Researcher: The target is a MarR family winged helix-turn-helix transcriptional regulator from Arthrobacter: MTTNALQESRTPGTAPGDLGWALGTLAGCYQSRTEAALAGTPGGLRGFQVLSAVVRLDLPNQQALGAHLGIDRTVLTYLIDALAEAGEVMRVPDPADRRARKVVATSAGLERLESSERSVAAEEEALLSTLDPAEAREFRSLLHRLASRAHQPGRSVSDGPDAP

The starting nanobody, numbered sequentially along its chain, is: QVQLVESGGGLVQAGGSLRLSCAASGIHVSYVDMAWYRQDPGKQRALVARIHSKGGINYDDSVKGRFTISRDNAKNTVHLQMNSLKPEDTAVYYCNALIWMLGFSYWGQGTQVTVSS

Modelled complex:
């Protein structure tokens, strides 16, 4: 197909499909950068998501955690094991059911989460570095407004943007 | 299961005050961005006030100086103190929690605020 020559003569971003290409490109780059930034984290991006949920949520057991994150039981067990081996989480008995385990973060886990979030924030800054600071702030603001409108208001619980 | 439960709404005369509360379970309010939104009939929800996990606070211009958002970490609650209420403040008010980086957003069922002239 010979569309490259015609598109090269057009003003960028104005043809049908240009927005879709731009959004897809940025999303792919964002994912690649954040995965690389989290490669040293136990379990990588998925481990980071588990650790973030363990710290920020107060779910009653491992099954509830897996259901909330959309992570199947076998994968979740692996991720929790990796985090526990690194000393970042631990399993504690559920007072209501002694065979059930609740996952809690350690002080090392809190420190890991903070460090990982700083790394992701740095990659976000780098991704937007072609823009000057005022442009980057405006872009984030506009993107947030669009994303917030696209979100389904009124739900008691949301699965998040990356949930299956 | 994450649950946000709003309370404190009701009917009040213009110039009056209300204090909205959002009781959270399944989530730690100290570690997430918490916000109050309002919804007018037939419209999208609009931000009223937000308190960030790191402490920053943002208000919509229409409520600055009249409304105050605050967080009580010990009770795992967030509040919206609404002073000098106007009929234009009539709406359903929703509590919202956002987990940075996961993109998870949680909403309560809402509480009605009605300001009579």
């Amino acid at each position: 197909m010979t569309t490259n020559a015609l598109q090269e003569s057009r003003t960028p971003g104005t043809a049908p499909g240009d927005l879709g290409w731009a959004l897809g490109t940025l999303a792919g780059c964002y994912q690649s950068r954040t995965e690389a930034a989290l490669a040293g984290t136990p379990g990588g991006l998925r481990g980071f998501q588990v650790l973030s949920a363990v710290v920020r949520l107060d779910l009653p057991n491992q099954q509830a955690l897996g259901a909330h994150l959309g992570i199947d039981r076998t994968v979740l067990t692996y991720l929790i094991d990796a985090l526990a081996e690194a000393g970042e989480v631990m399993r504690v008995p559920d007072p209501a059911d002694r065979r059930a385990r609740k996952v809690v973060a350690t002080s090392a886990g809190l420190e890991r989460l903070e460090s990982s979030e700083r790394s992701v924030a740095a990659e976000e800054e780098a991704l937007l570095s072609t823009l000057d600071p005022a442009e980057a702030r405006e872009f984030r603001s506009l993107l947030h407004r669009l994303a917030s409108r696209a979100h389904q208001p009124g739900r008691s619980v949301s699965d998040g943007p990356d949930a299956p | 299961q994450v649950q946000l439960v709003e309370s404190g709404g009701g009917l009040v005369q213009a110039g009056g005050s209300l204090r909205l509360s959002c009781a959270a379970s399944g989530i730690h309010v100290s570690y997430v961005d918490m916000a109050w939104y309002r919804q007018d009939p037939g419209k999208q929800r609009a931000l009223v006030a937000r308190i960030h996990s790191k402490g920053g606070i943002n208000y919509d211009d229409s409520v600055k100086g009249r409304f105050t958002i605050s967080r009580d970490n010990a009770k795992n609650t967030v509040h919206l103190q609404m002073n000098s209420l106007k009929p234009e403040d009539t709406a359903v008010y929703y509590c919202n929690a956002l987990i940075w980086m996961l993109g998870f957003s949680y909403w309560g069922q809402g509480t009605q605020v009605t300001v009579s002239s």

Modeller: All structures and binding effects here are computed estimates, and none has been tested experimentally.

Researcher: What happens in the first trial, with Ile27 to Pro, Phe104 to Tyr and Ser105 to Gln?

Modeller: The combination is predicted to be strongly deleterious. In the starting design, our reference, CDR1's Ile27 rests against target Leu57. In CDR3, Phe104 lies against the target's His68, Leu69 and Gly160, while Ser105 grazes its His151. The variant has no reliable pose, so its contacts cannot show which substitution is responsible.

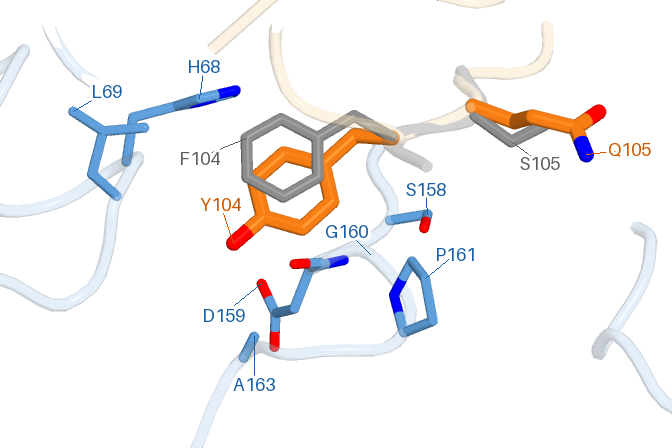
Phe104 to Tyr and Ser105 to Gln are overlaid on the earlier pose near target His68 and Leu69, with old side chains gray, new ones orange and target residues blue. These views use one predicted model apiece and draw its polar contacts as dashes; the description keeps to bonds found in a majority of the models.

Researcher: And His28 to Tyr, Leu102 to Phe and Gly103 to Val?

Modeller: These are also predicted to be very deleterious. His28 makes a backbone hydrogen bond with target Arg56, Leu102 fits against the target's helical Gln49, Ser52 and Ala53, and Gly103 brushes its Pro161. Every replacement is bulkier, so crowding is possible, but the variant's placement is too uncertain to tell.

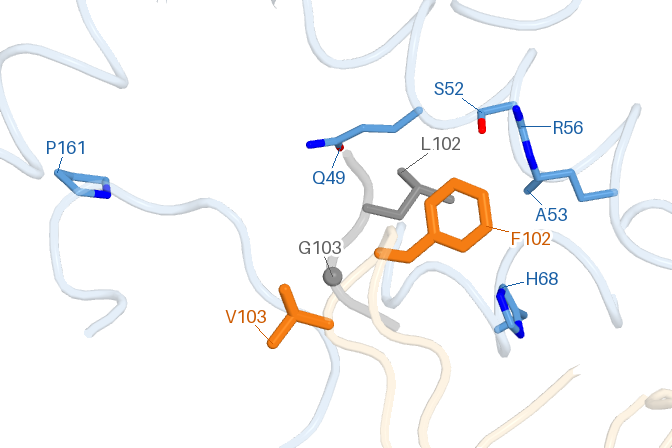
Leu102 to Phe and Gly103 to Val are shown with target Gln49, Ser52, Ala53 and Pro161.

Researcher: What about His28 to Arg alone?

Modeller: That is predicted to be strongly beneficial. Arginine keeps histidine's backbone bond to target Arg56 and its packing against Arg56 and Asp58. It adds a salt bridge to Asp58 and hydrogen bonds to the target backbone at Val54, Val55 and Leu57. Its guanidinium group probably suits the carbonyls exposed where this helix ends, outweighing the like charge of target Lys102 and a lost contact between framework Arg45 and target Pro153. This becomes the reference.

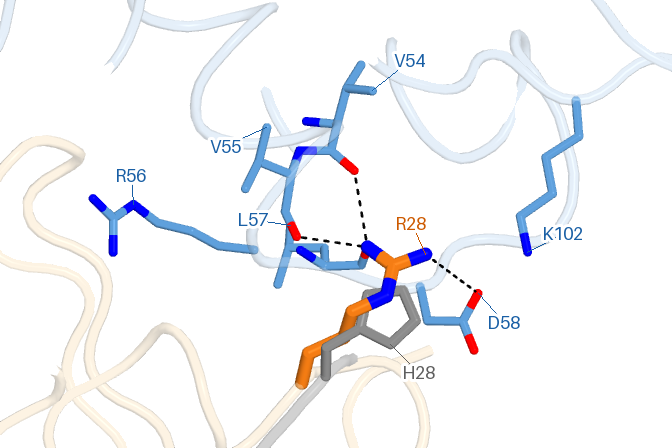
His28 to Arg is shown with target Val54 through Asp58 and Lys102.

Researcher: How do Leu98 to Phe, Ile99 to Pro and Phe104 to Leu fare in CDR3?

Modeller: They are predicted to be highly deleterious. Position 98 still touches target His144, but Pro99 keeps only Leu57 of isoleucine's partners, losing Arg56. Leu104 leaves target His68 and Leu69 for His151. The pose shifts, and binder Leu102 loses target Gln49 and Ser52, suggesting that these substitutions together unseat the loop.

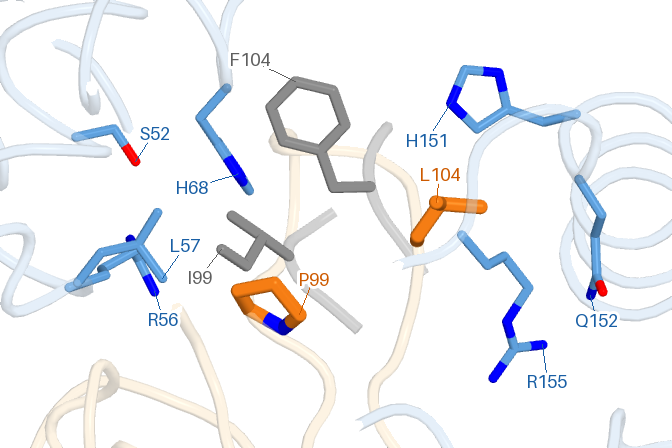
Phe104 to Leu and Ile99 to Pro are shown with target Arg56, Leu57, His68 and His151.

Researcher: How does Arg28 to Lys compare?

Modeller: Lysine is predicted to be deleterious. It retains the target Arg56 contacts and the hydrogen bond to Val55, but loses the Asp58 salt bridge and the bonds to Val54 and Leu57. Framework Tyr94 picks up target Pro161, yet the reference keeps arginine. Positive charge alone seems insufficient without arginine's broad spread of hydrogen bond donors.

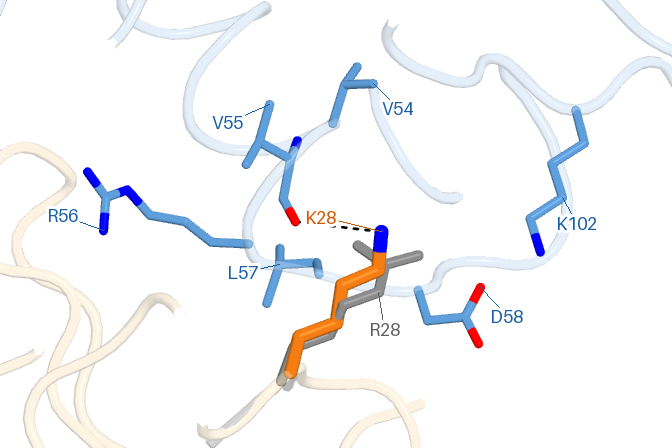
Arg28 to Lys is shown beside target Val54 through Asp58.

Researcher: What does Ser105 to Asp do?

Modeller: It is predicted to be neutral. Serine skims target Ser148 and His151, and aspartate, in a shifted pose, skims Ser148 and Arg155. Neither finds a firm partner, and serine stays.

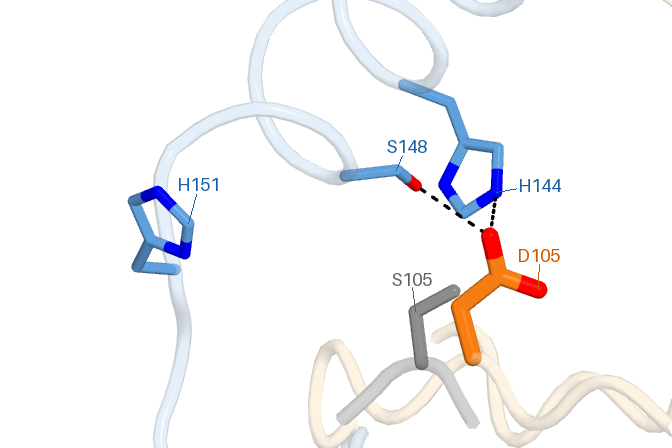
Ser105 to Asp is shown near target His144, Ser148 and His151.

Researcher: And next door, Tyr106 to Arg?

Modeller: This one is predicted to be severely deleterious. Tyrosine both packs against target His68 and hydrogen bonds to it, whereas arginine hardly reaches it. As the pose moves, binder Phe104 trades target Leu69 for Leu57, and binder Met101 loses target Val120. The tyrosine ring and its bond probably help hold CDR3 in place.

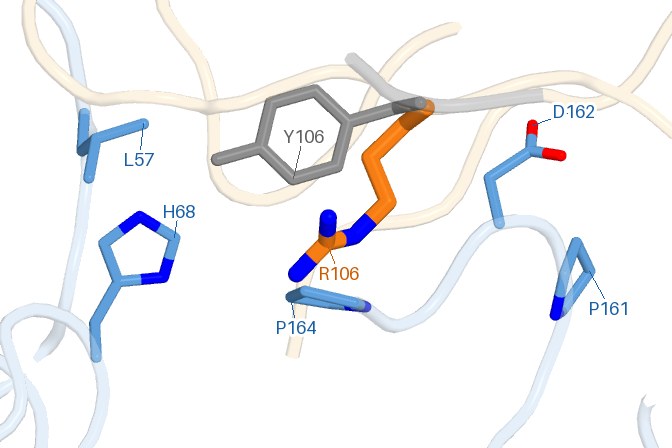
Tyr106 to Arg is shown with target Leu57 and His68.

Researcher: What comes of Arg28 to Gly, Leu98 to Met and Ile99 to Phe?

Modeller: The set is predicted to be strongly deleterious, and no dependable pose emerges. Glycine cannot supply arginine's salt bridge or side-chain hydrogen bonds, which is a plausible cause. However, Leu98 against target His144 and Ile99 against target Arg56 and Leu57 change too, so the cause is not isolated.

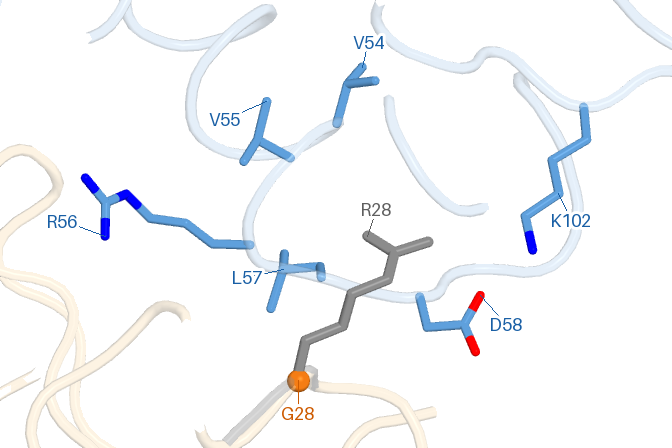
Arg28 to Gly is overlaid on the earlier pose beside target Val54 through Asp58.

Researcher: What about Ser105 to Arg?

Modeller: The effect is predicted to be neutral. The longer side chain trades serine's glancing contacts for equally faint ones with target His144, Ser148 and Gly160 through Asp162. Neither charge appears to matter much here, and the reference is unchanged.

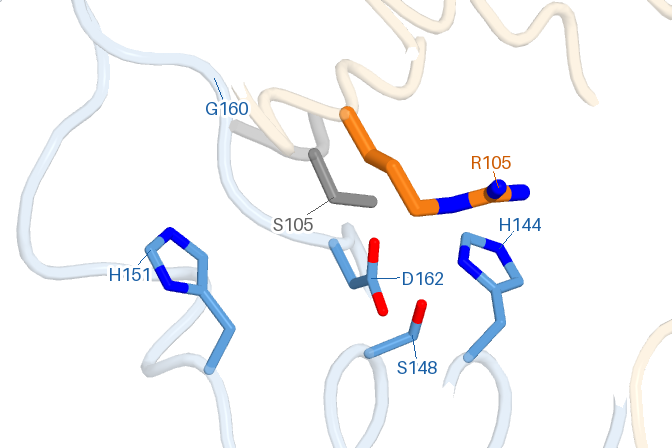
Ser105 to Arg is shown with target His144, Ser148, Gly160 and Asp162.

Researcher: How does Met101 to Glu turn out in CDR3?

Modeller: Glutamate is predicted to be beneficial. Methionine lies against target Phe48, Glu117 and Val120. In a shifted pose, glutamate keeps Phe48, hydrogen bonds to Ser52 and forms a salt bridge with Arg56. These polar partners apparently compensate for burying a charge near target Glu117. Binder Arg28 also gains packing with target Leu57, and binder Leu102 with target Leu69. This is the new reference.

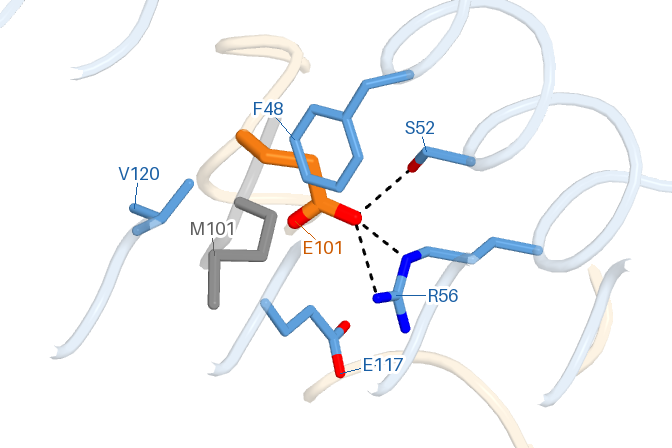
Met101 to Glu is shown with target Phe48, Ser52, Arg56 and Glu117.

Researcher: Then Leu98 to Thr, Glu101 to Tyr and Phe104 to His?

Modeller: Together they are predicted to be very deleterious. Tyr101 keeps target Phe48 but gives up the Ser52 and Arg56 interactions. His104 gains a hydrogen bond to target His68 while losing Leu69, and Thr98, replacing a leucine now without a steady partner, only grazes target His144. The lost salt bridge and nonpolar packing may both contribute.

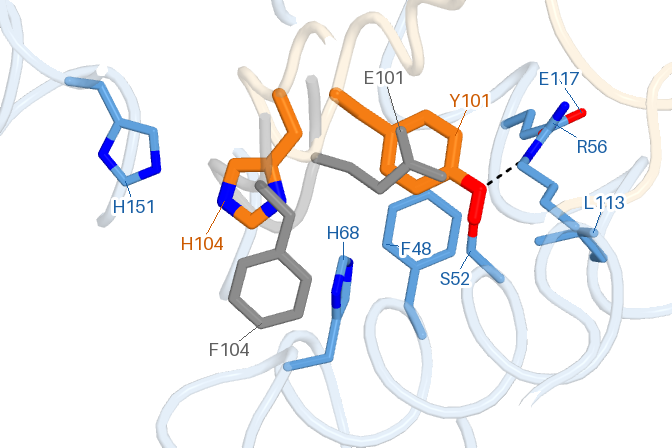
Glu101 to Tyr and Phe104 to His are shown with target Phe48, Ser52, Arg56 and His68.

Researcher: What of Gly56 to Thr, in CDR2?

Modeller: It is predicted to be neutral, consistent with neither residue making lasting contact with the target. Glycine stays.

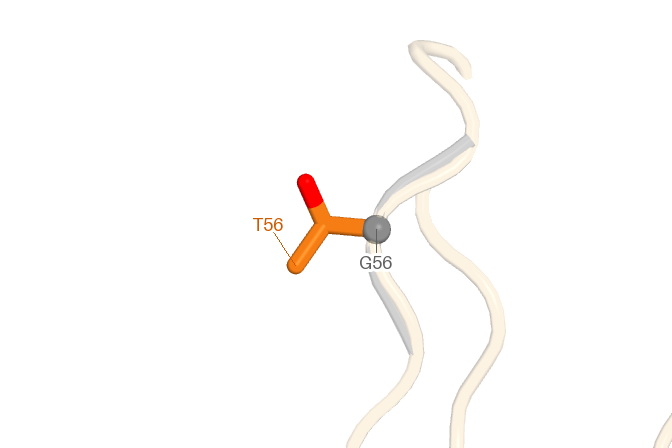
Gly56 to Thr is shown with the old binder overlaid on the new pose and no target residue close enough to draw.

Researcher: And Asn58 to Thr, Leu98 to Phe and Trp100 to Gly?

Modeller: This trio is predicted to be beneficial and becomes the reference. Positions 58 and 98 have no steady target contact before or after. Gly100 loses tryptophan's packing against target His144, while framework Trp107 gains target Pro164. The contacts do not clearly explain the improvement, and no single substitution can be credited.

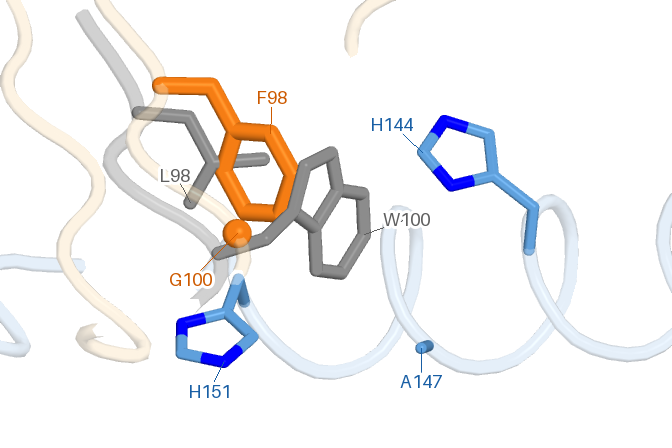
Trp100 to Gly and Leu98 to Phe are shown near target His144, Ala147 and His151.

Researcher: What follows from Ser30 to Arg, His52 to Thr and Gly56 to Thr?

Modeller: Taken together, they are predicted to be neutral. These CDR1 and CDR2 positions do not engage the target consistently in either design, and the reference stands.

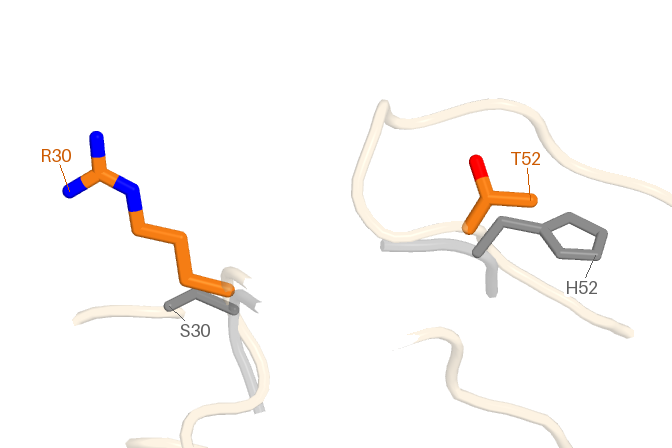
Ser30 to Arg and His52 to Thr are shown with no target residue close enough to draw.

Researcher: How about Ser105 to Asn?

Modeller: Asparagine is predicted to be neutral and is not kept. Faint contacts move from the target's tail, Pro161 through Ala163, to its Ser148 and His151. Binder Glu101 loses packing with target Arg56, and binder Trp107 with target Pro164, at no evident cost.

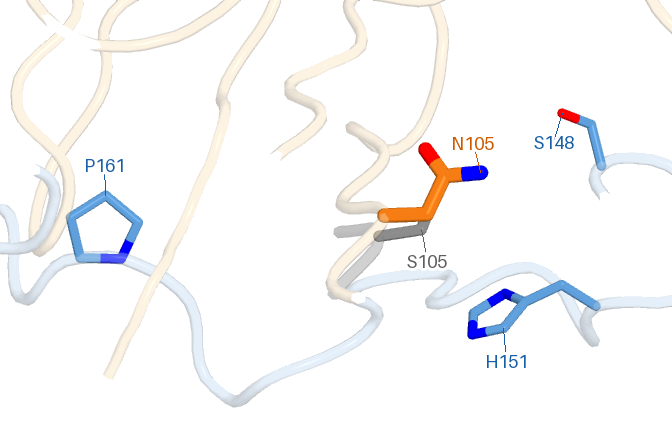
Ser105 to Asn is shown with target Ser148, His151 and Pro161.

Researcher: And Arg28 to His, Gly103 to Tyr and Tyr106 to Glu?

Modeller: That combination is predicted to be deleterious. His28 keeps the backbone bond to target Arg56 but loses arginine's other hydrogen bonds and salt bridge. Glu106 abandons target Leu57 and His68, and as the pose shifts, binder Phe104 loses target Leu69. Tyr103 packs against target Pro161, which glycine only brushed, and binder Glu101 gains a hydrogen bond with target Gln49. Earlier single substitutions suggest that the losses at 28 and 106 outweigh these gains.

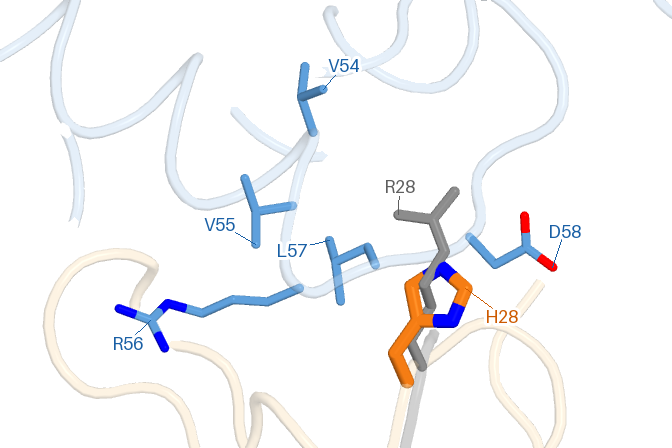
Arg28 to His is shown beside target Val54 through Asp58.

Researcher: Which design is best overall?

Modeller: The one carrying His28 to Arg, Asn58 to Thr, Leu98 to Phe, Trp100 to Gly and Met101 to Glu. These are predicted to be strongly beneficial relative to the start, with a confidently modelled interface. Its sequence is: QVQLVESGGGLVQAGGSLRLSCAASGIRVSYVDMAWYRQDPGKQRALVARIHSKGGITYDDSVKGRFTISRDNAKNTVHLQMNSLKPEDTAVYYCNAFIGELGFSYWGQGTQVTVSS

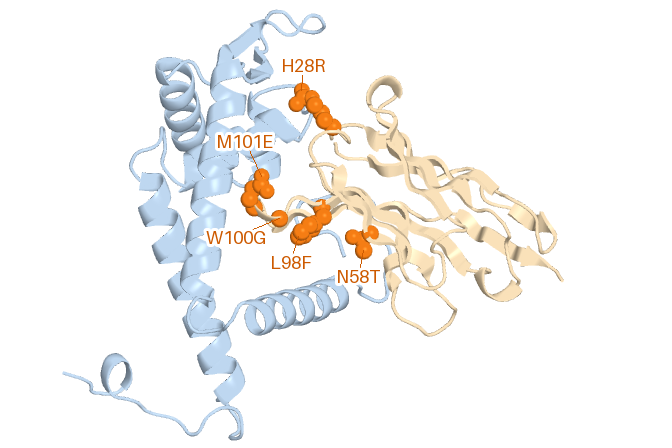
The final complex shows the target in pale blue, the binder in pale orange and side chains differing from the start as orange spheres.

Researcher: So what does this target want from a binder?

Modeller: The predictions favor a grip centered on target Val54 through Asp58. Arginine at binder position 28 bonds to that backbone and pairs with Asp58, supported by binder Gly26, Ile27, Tyr31 and Ile99. Glutamate at 101 complements target Ser52 and Arg56, while binder Lys54 pairs with target Glu117.

They also favor keeping nonpolar Leu102 against the target helix around Ser52, Phe104 against target His68 and Leu69, and a hydrogen-bonding tyrosine at 106 against His68, although 102 and 104 change only alongside other positions. Binder positions 56 and 105 look tolerant. The changes to avoid, on these predictions, are replacing Arg28, even with lysine, putting a charged residue at 106, and combinations that strip CDR3 of its packing against these target residues.